# An antibody Fv against the protein component of ribonuclease P

Let's begin with the surface the antibody covered. The target was the protein component of ribonuclease P from Gammaproteobacteria, and the covered face included a phenylalanine-bearing helix near the N terminus, the strand that follows it, some lysine-rich loops and the C-terminal helix.

Here is the target: MLTPKNFSFVFDKAIPAVSNHITILARHNELETARLGITVPKKKVKNATDRNTIKRIIRESFRLRRHQLPNVDIIVIAKQGIGQLDNQEMVVQLEKLWRKLTNRCNQSAS

And here is the starting Fv: VH: EVQLLESGGGLEQPGGSLRLSCVVSGFDFDDSDMNWVRQAPGKGLEWVAIIKFFLGKKYHADSVKGRFTISRDDSKNTLFLQMNNLRAEDTAVYYCTTVDLDPESDLRNFWGQGTLVTVSS VL: DIVMTQSPLSLPVSPGEPASISCRSTQSLYDYRQNYLDWYLQKPGQSPQLLIYLNFFRASGVPDRFSGSGSGTYFTLKISRVEAEDFGVYYCVQSVENTLTFGQGTKLEIK

Computed backbone of the complex, before any changes:
Amino acid sequence: MLTPKNFSFVFDKAIPAVSNHITILARHNELETARLGITVPKKKVKNATDRNTIKRIIRESFRLRRHQLPNVDIIVIAKQGIGQLDNQEMVVQLEKLWRKLTNRCNQSAS
Amino acid sequence: EVQLLESGGGLEQPGGSLRLSCVVSGFDFDDSDMNWVRQAPGKGLEWVAIIKFFLGKKYHADSVKGRFTISRDDSKNTLFLQMNNLRAEDTAVYYCTTVDLDPESDLRNFWGQGTLVTVSS
Amino acid sequence: DIVMTQSPLSLPVSPGEPASISCRSTQSLYDYRQNYLDWYLQKPGQSPQLLIYLNFFRASGVPDRFSGSGSGTYFTLKISRVEAEDFGVYYCVQSVENTLTFGQGTKLEIK
């Protein structure tokens, strides 16, 4: 969903929500929906199958939460050690991060 | 432990050149945006340049545009500032600085101790 | 170009008292539902440190007695009760255009 220009837009100045192995960056957009970008760097997750699995989990988590998210462009960044999480642990961390992000985006909008 | 160690400052003549370095350790340098900020003696802070980790995009202050170039070498965890055509008004302490994301508090801000650049006849 | 103007330039204050520092910009810093204004403190003999990010978020280790307020072209940093470690020079910084501009600084000093 995000283009290279949208990635630059978010990276320029973002509202963060961070855990040990997952960083979520967001910036308010001028749309009526949230949009997702995902970065799983090869140097953080060497195996391509693992990178694709991580991306799938993130996309599904976003899809299920999307209606509750503010109107922000979002980048989810896999950090060192994310490969140590099993799928359920990753889903739990993402759910906590979506709530943290939402609270922060709503606070900054006031 | 996080460290930002600047070097390369010194005395130079107007029109001369210097190259500043900032060696970084203790966090993911290649996932961080890096800045140069300067402070002339007895004066306030002035932003000089930023290099973004994403696509290596660079932005420079108008006062240095065309004369200074920020760059980075991720393999050496080193930030650079190439300073050409120096002027007396470039005399300042030069700091490298970054904002790093931390799980416990989300935002940490690190600065080096600075390196002095003096430009005089 | 955006010019950042701080007031006052010097603020004498006793420990335990509140303090308020203002920052004005020549252009609105409000864009995409965010105010692109940060606050820094430089303590005597030290490098600067980030206090407030995007007018709202405290940086790591910054106590909750520090808060930012305002929007658009006028912003205020408030210290609810000044402590000995709070003395130094405070700077506001705009970041709305991917470039940064510092205010001229406000020196918070012991009355």

Residues are numbered sequentially along each chain. Antibody residues carry VH or VL, and those without a chain label belong to the target. Each step made one or two swaps in the parent, the best design up to that point, and was compared with it. All structures and binding outcomes were computer predictions, judged by a model's rating of the interface, and none was measured.

## The basic patches and the light-chain rim

Our first step paired VH D106Q with VL Q34R, and predicted affinity fell sharply. In the parent, VH D106 in CDR-H3 lay against V18 and formed salt bridges with K100 and R104. VL Q34 in CDR-L1 touched I15 and hydrogen-bonded to S108. The variant could not be placed reliably, so we had no new contacts to read. Removing an acid and adding a base near a positive helix plausibly worked against it, though the two effects could not be separated.

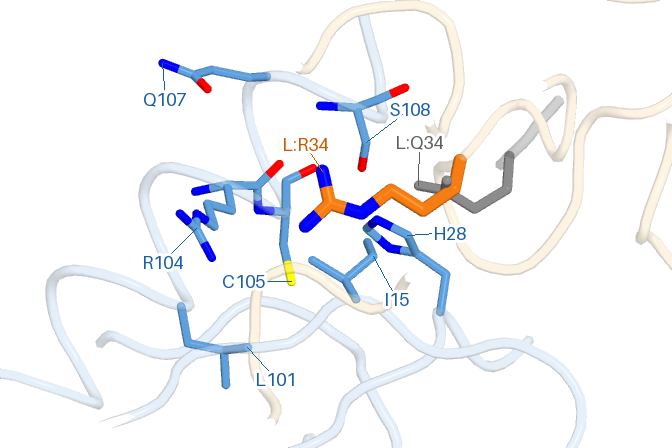
VL Q34R near I15, R104 and S108, with the variant laid onto the parent's pose, the old side chain in gray, the new one in orange and target residues in blue. Dashes in these pictures mark polar contacts in a single prediction; a bond that most other predictions lack is treated as absent in the text.

Next came VL F56S in CDR-L2, which was predicted to be tolerated, with essentially no change. The phenylalanine had only grazed Q107. The serine rested against that residue and hydrogen-bonded to it through its own backbone, suggesting that this edge position had little need for a ring. The parent stayed as it was.

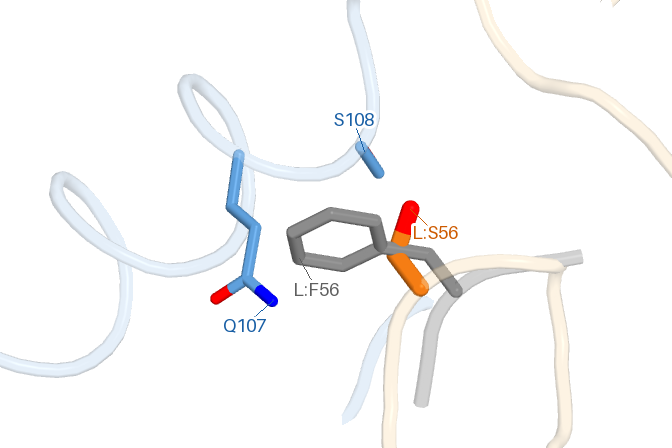
VL F56S beside Q107 and S108.

With VL Y32N, the antibody was predicted to bind worse. This CDR-L1 tyrosine had spread across F9, H28, N29 and E30, and without it the model found no dependable binding arrangement. A small amide probably could not replace the broad surface of the ring.

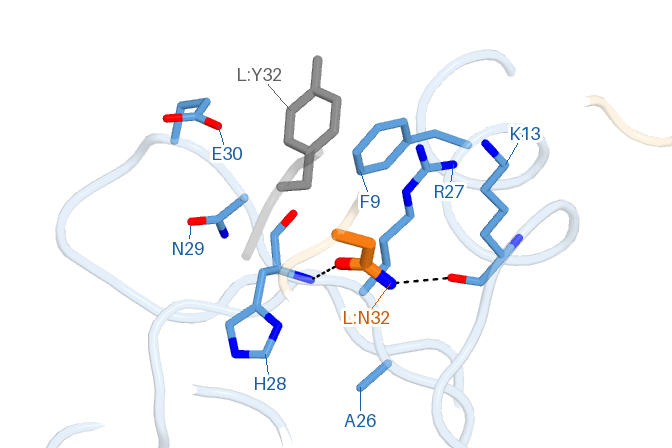
VL Y32N with F9, H28, N29 and E30.

The framework swap VL Y53E was also inferior by the score. The tyrosine had hydrogen-bonded to the backbone of A14, whereas the glutamate made no lasting contact, and a new bond from VH K57 to S8 did not compensate. Glutamate is shorter and has no hydroxyl to donate a hydrogen bond, which may explain the loss.

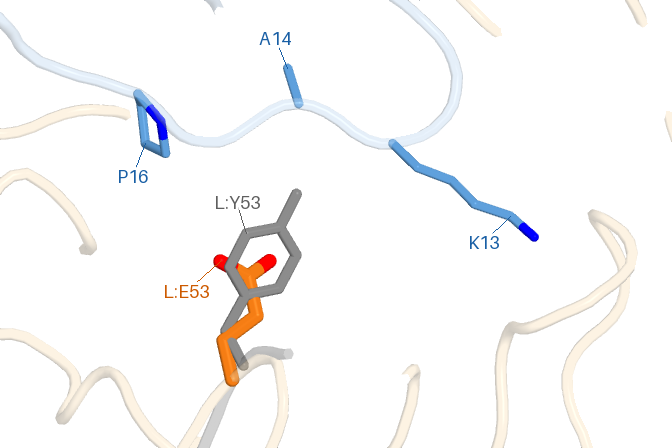
VL Y53E near K13, A14 and P16.

We then come to VH D31K with VH K52N, a pair predicted to be severely damaging. VH D31 in CDR-H1 had formed salt bridges with K44 and K79, while VH K52 in CDR-H2 had bonded to the backbone of F11 and D12. No trustworthy complex emerged for the variant. Putting a lysine among target lysines was an obvious suspect, but the shorter side chain at VH 52 may have mattered too.

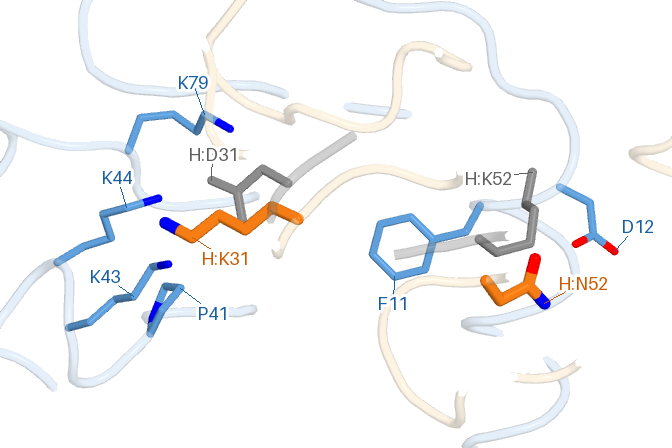
VH K52N and VH D31K with F11, D12, K44 and K79, the variant laid onto the parent's pose.

## The stretch from K13 to P16

The next step, VL L54Y in CDR-L2, was predicted to improve binding. Leucine had only brushed A14 and I15. Tyrosine lay along K13, A14 and I15 and hydrogen-bonded to the backbone of K13 and A14, although VH K52 lost its bond to F11. Notice the fit: exposed backbone offers polar partners, and a tyrosine can reach them while its ring covers the neighboring side chains. This design became the parent.

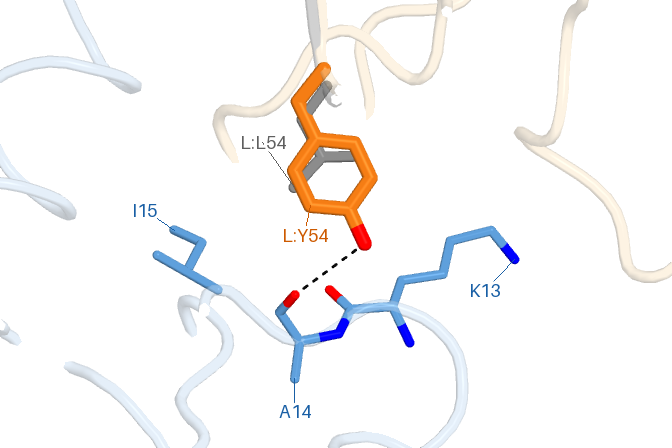
VL L54Y alongside K13, A14 and I15.

On that parent, VL R33G together with VL Y54W was predicted to bind far worse. VL R33 had leaned on H28 and A109, VL Y54 had made the contacts we just saw, and the variant had no convincing pose. Glycine removes a side chain and loosens a loop, while tryptophan is bulkier than tyrosine and lacks its hydroxyl. Either swap could have been responsible, and neither was kept.

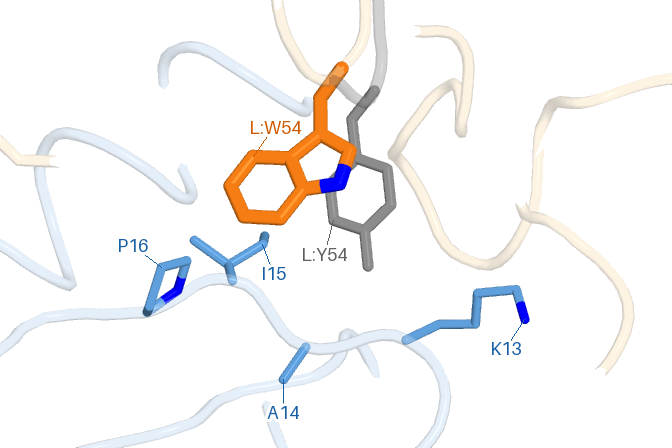
VL Y54W near K13, A14, I15 and P16.

VH L107V in CDR-H3 left predicted affinity about level. The leucine had no consistent target contact, and the valine just reached P16, while VH D106 lost its own contact with that proline. This looked like a minor rearrangement, and the leucine stayed.

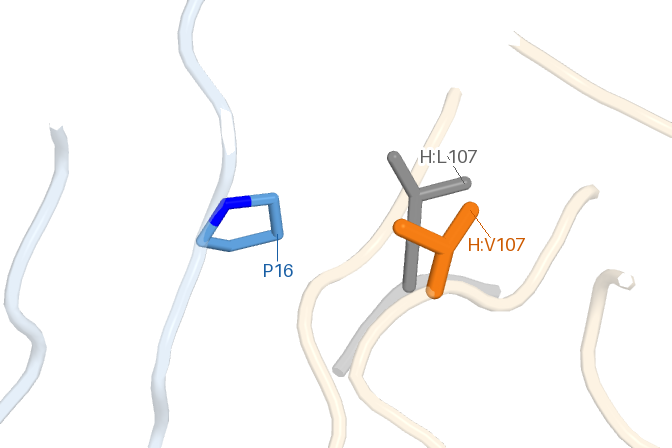
VH L107V next to P16.

## The strand and its flanking contacts

When VH L101P was combined with VL Y36N, predicted affinity rose sharply. In CDR-H3, the leucine had rested on P16 and V18, and the proline now sat on V18 and T23. In CDR-L1, the asparagine kept the tyrosine's contact with K13 but gave up its hydrogen bond to R27.

The neighbors adjusted as well. VH L107 settled on P16, VL Y30 bonded to the backbone of A109, and VL Q34 left I15 and bonded to the backbone of K13. Proline may have stiffened its loop in a useful shape, and asparagine may have made room for a closer fit. Neither was tested alone, so the credit belonged to the pair, and both passed into the new parent.

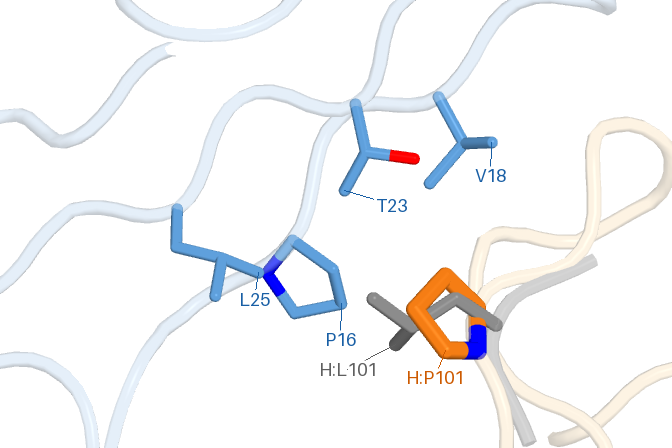
VH L101P among P16, V18, T23 and L25.

VL Y32N then returned, this time with VL F57N, and the combination was predicted to impair binding greatly. VL 32 left F9 and E30, moving onto R27 and bonding to the backbone of H28. VL 57, in CDR-L2, exchanged its packing on I15, R104 and S108 for a hydrogen bond to R104. Other hydrogen bonds appeared, but the salt bridges from VH D31 to K79 and from VH K52 to D12 disappeared, as did the bond from VL Y30 to A109.

Apparently the new polar contacts could not make up for the lost rings. VL Y32N had already fared poorly alone on an earlier parent, but the share owed to VL F57N remained unknown.

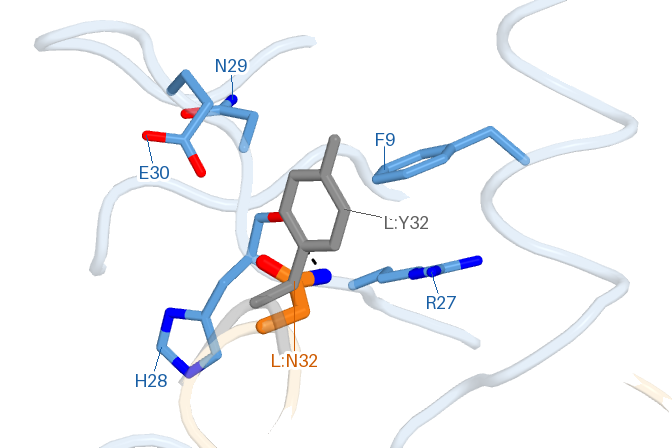
VL Y32N with F9, R27, H28 and E30.

The reversion VL Y54L was predicted to bind worse than the parent. Leucine still touched K13 but lost the backbone hydrogen bonds and the packing on A14 and I15. Nearby contacts shifted, including a new salt bridge from VL D38 to K13, without making good the loss. Tyrosine had now been favored over leucine in two backgrounds, and it remained.

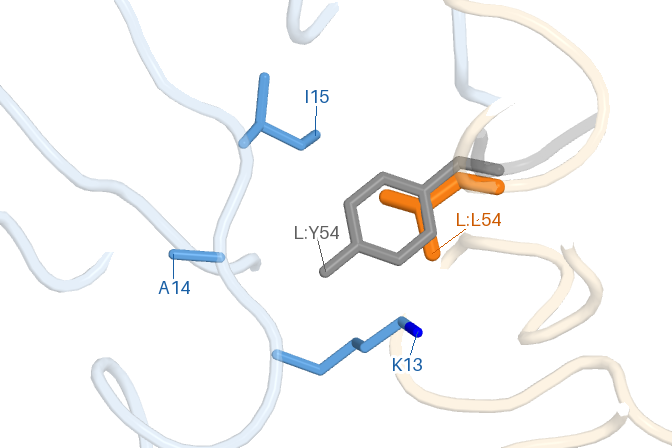
VL Y54L beside K13, A14 and I15.

## The heavy-chain loops

VH D100V in CDR-H3 was predicted to be advantageous. Neither aspartate nor valine held a contact with the target, and the only gain was a hydrogen bond elsewhere, from VH K57 to S8. The contacts did not really explain this result, though an effect on loop shape was conceivable. The valine was carried forward.

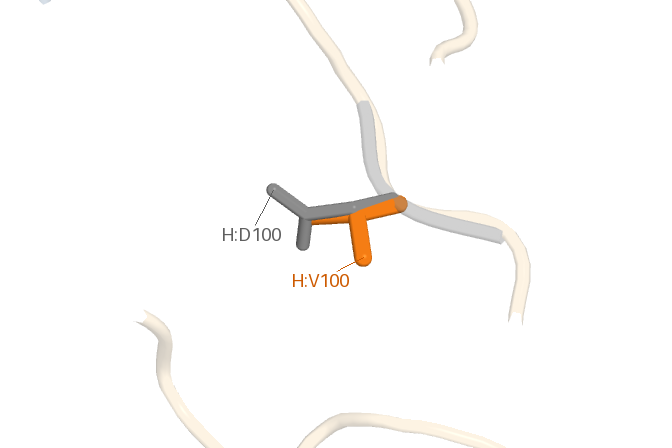
VH D100V, with no target residue close enough to be drawn.

For VH D30S in CDR-H1, predicted binding was essentially unchanged. A salt bridge with K43 became a hydrogen bond to the same lysine, so a neutral polar partner seemed sufficient here. The parent kept its aspartate.

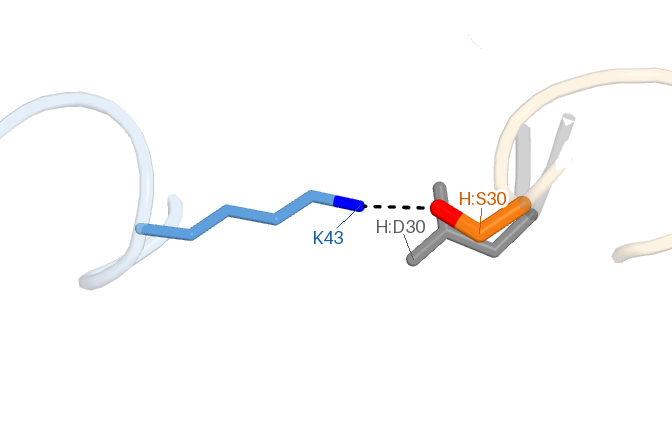
VH D30S beside K43.

VH D33A with VH P103Q likewise came out about even by the score. The CDR-H1 aspartate had scarcely reached F11, and alanine made no regular contact. In CDR-H3, glutamine preserved the proline's contacts with S19 and N20 but not V18, and VH P101 also lost touch with V18. The pair seemed to give up little that mattered, but it was not adopted.

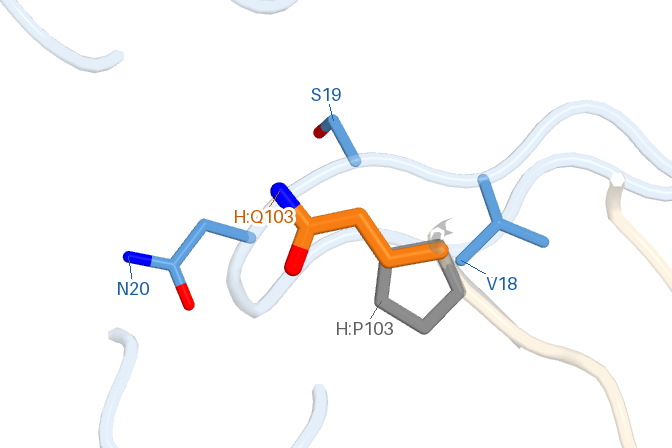
VH P103Q along V18, S19 and N20.

## What this surface asks of a binder

The best design carried VH D100V, VH L101P, VL Y36N and VL L54Y. It had a confidently modelled interface and was predicted to bind far better than the starting Fv.

Here is its sequence: VH: EVQLLESGGGLEQPGGSLRLSCVVSGFDFDDSDMNWVRQAPGKGLEWVAIIKFFLGKKYHADSVKGRFTISRDDSKNTLFLQMNNLRAEDTAVYYCTTVVPDPESDLRNFWGQGTLVTVSS VL: DIVMTQSPLSLPVSPGEPASISCRSTQSLYDYRQNNLDWYLQKPGQSPQLLIYYNFFRASGVPDRFSGSGSGTYFTLKISRVEAEDFGVYYCVQSVENTLTFGQGTKLEIK

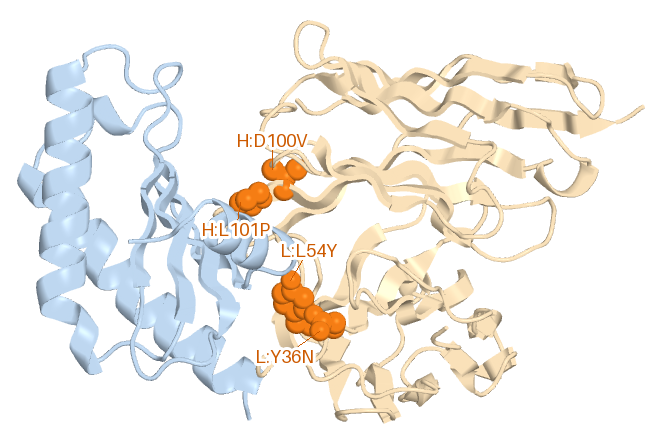
The whole final complex, with the target in pale blue, the antibody in pale orange and the side chains that differ from the start as orange spheres.

So what did the predictions favor? The clearest single-swap evidence pointed to tyrosines: VL Y54 along K13 to I15, VL Y32 against F9 and E30, and VL Y53, which ended up on P16 and bonded to R104. VL F57 covered I15 and the C-terminal helix, though it was changed only in a pair. VH F53 and VH F54 packed against the N-terminal helix but were never varied.

At the strand, the predictions favored VH P101 together with the compact VL N36, and valine over aspartate at VH 100. They also supported keeping acids opposite the basic patches, with VH D31 facing K44 and K79 and VH D106 facing K100 and R104, although that evidence came from paired swaps. VH 30, VH 107 and VL 56 accepted the substitutions tried, as did VH 33 and VH 103 together.

The changes to avoid, by these predictions, were replacing the contacting tyrosines at VL 32, 53 and 54 with smaller side chains, and combinations that removed acids or added positive charge beside the target's lysines and arginines.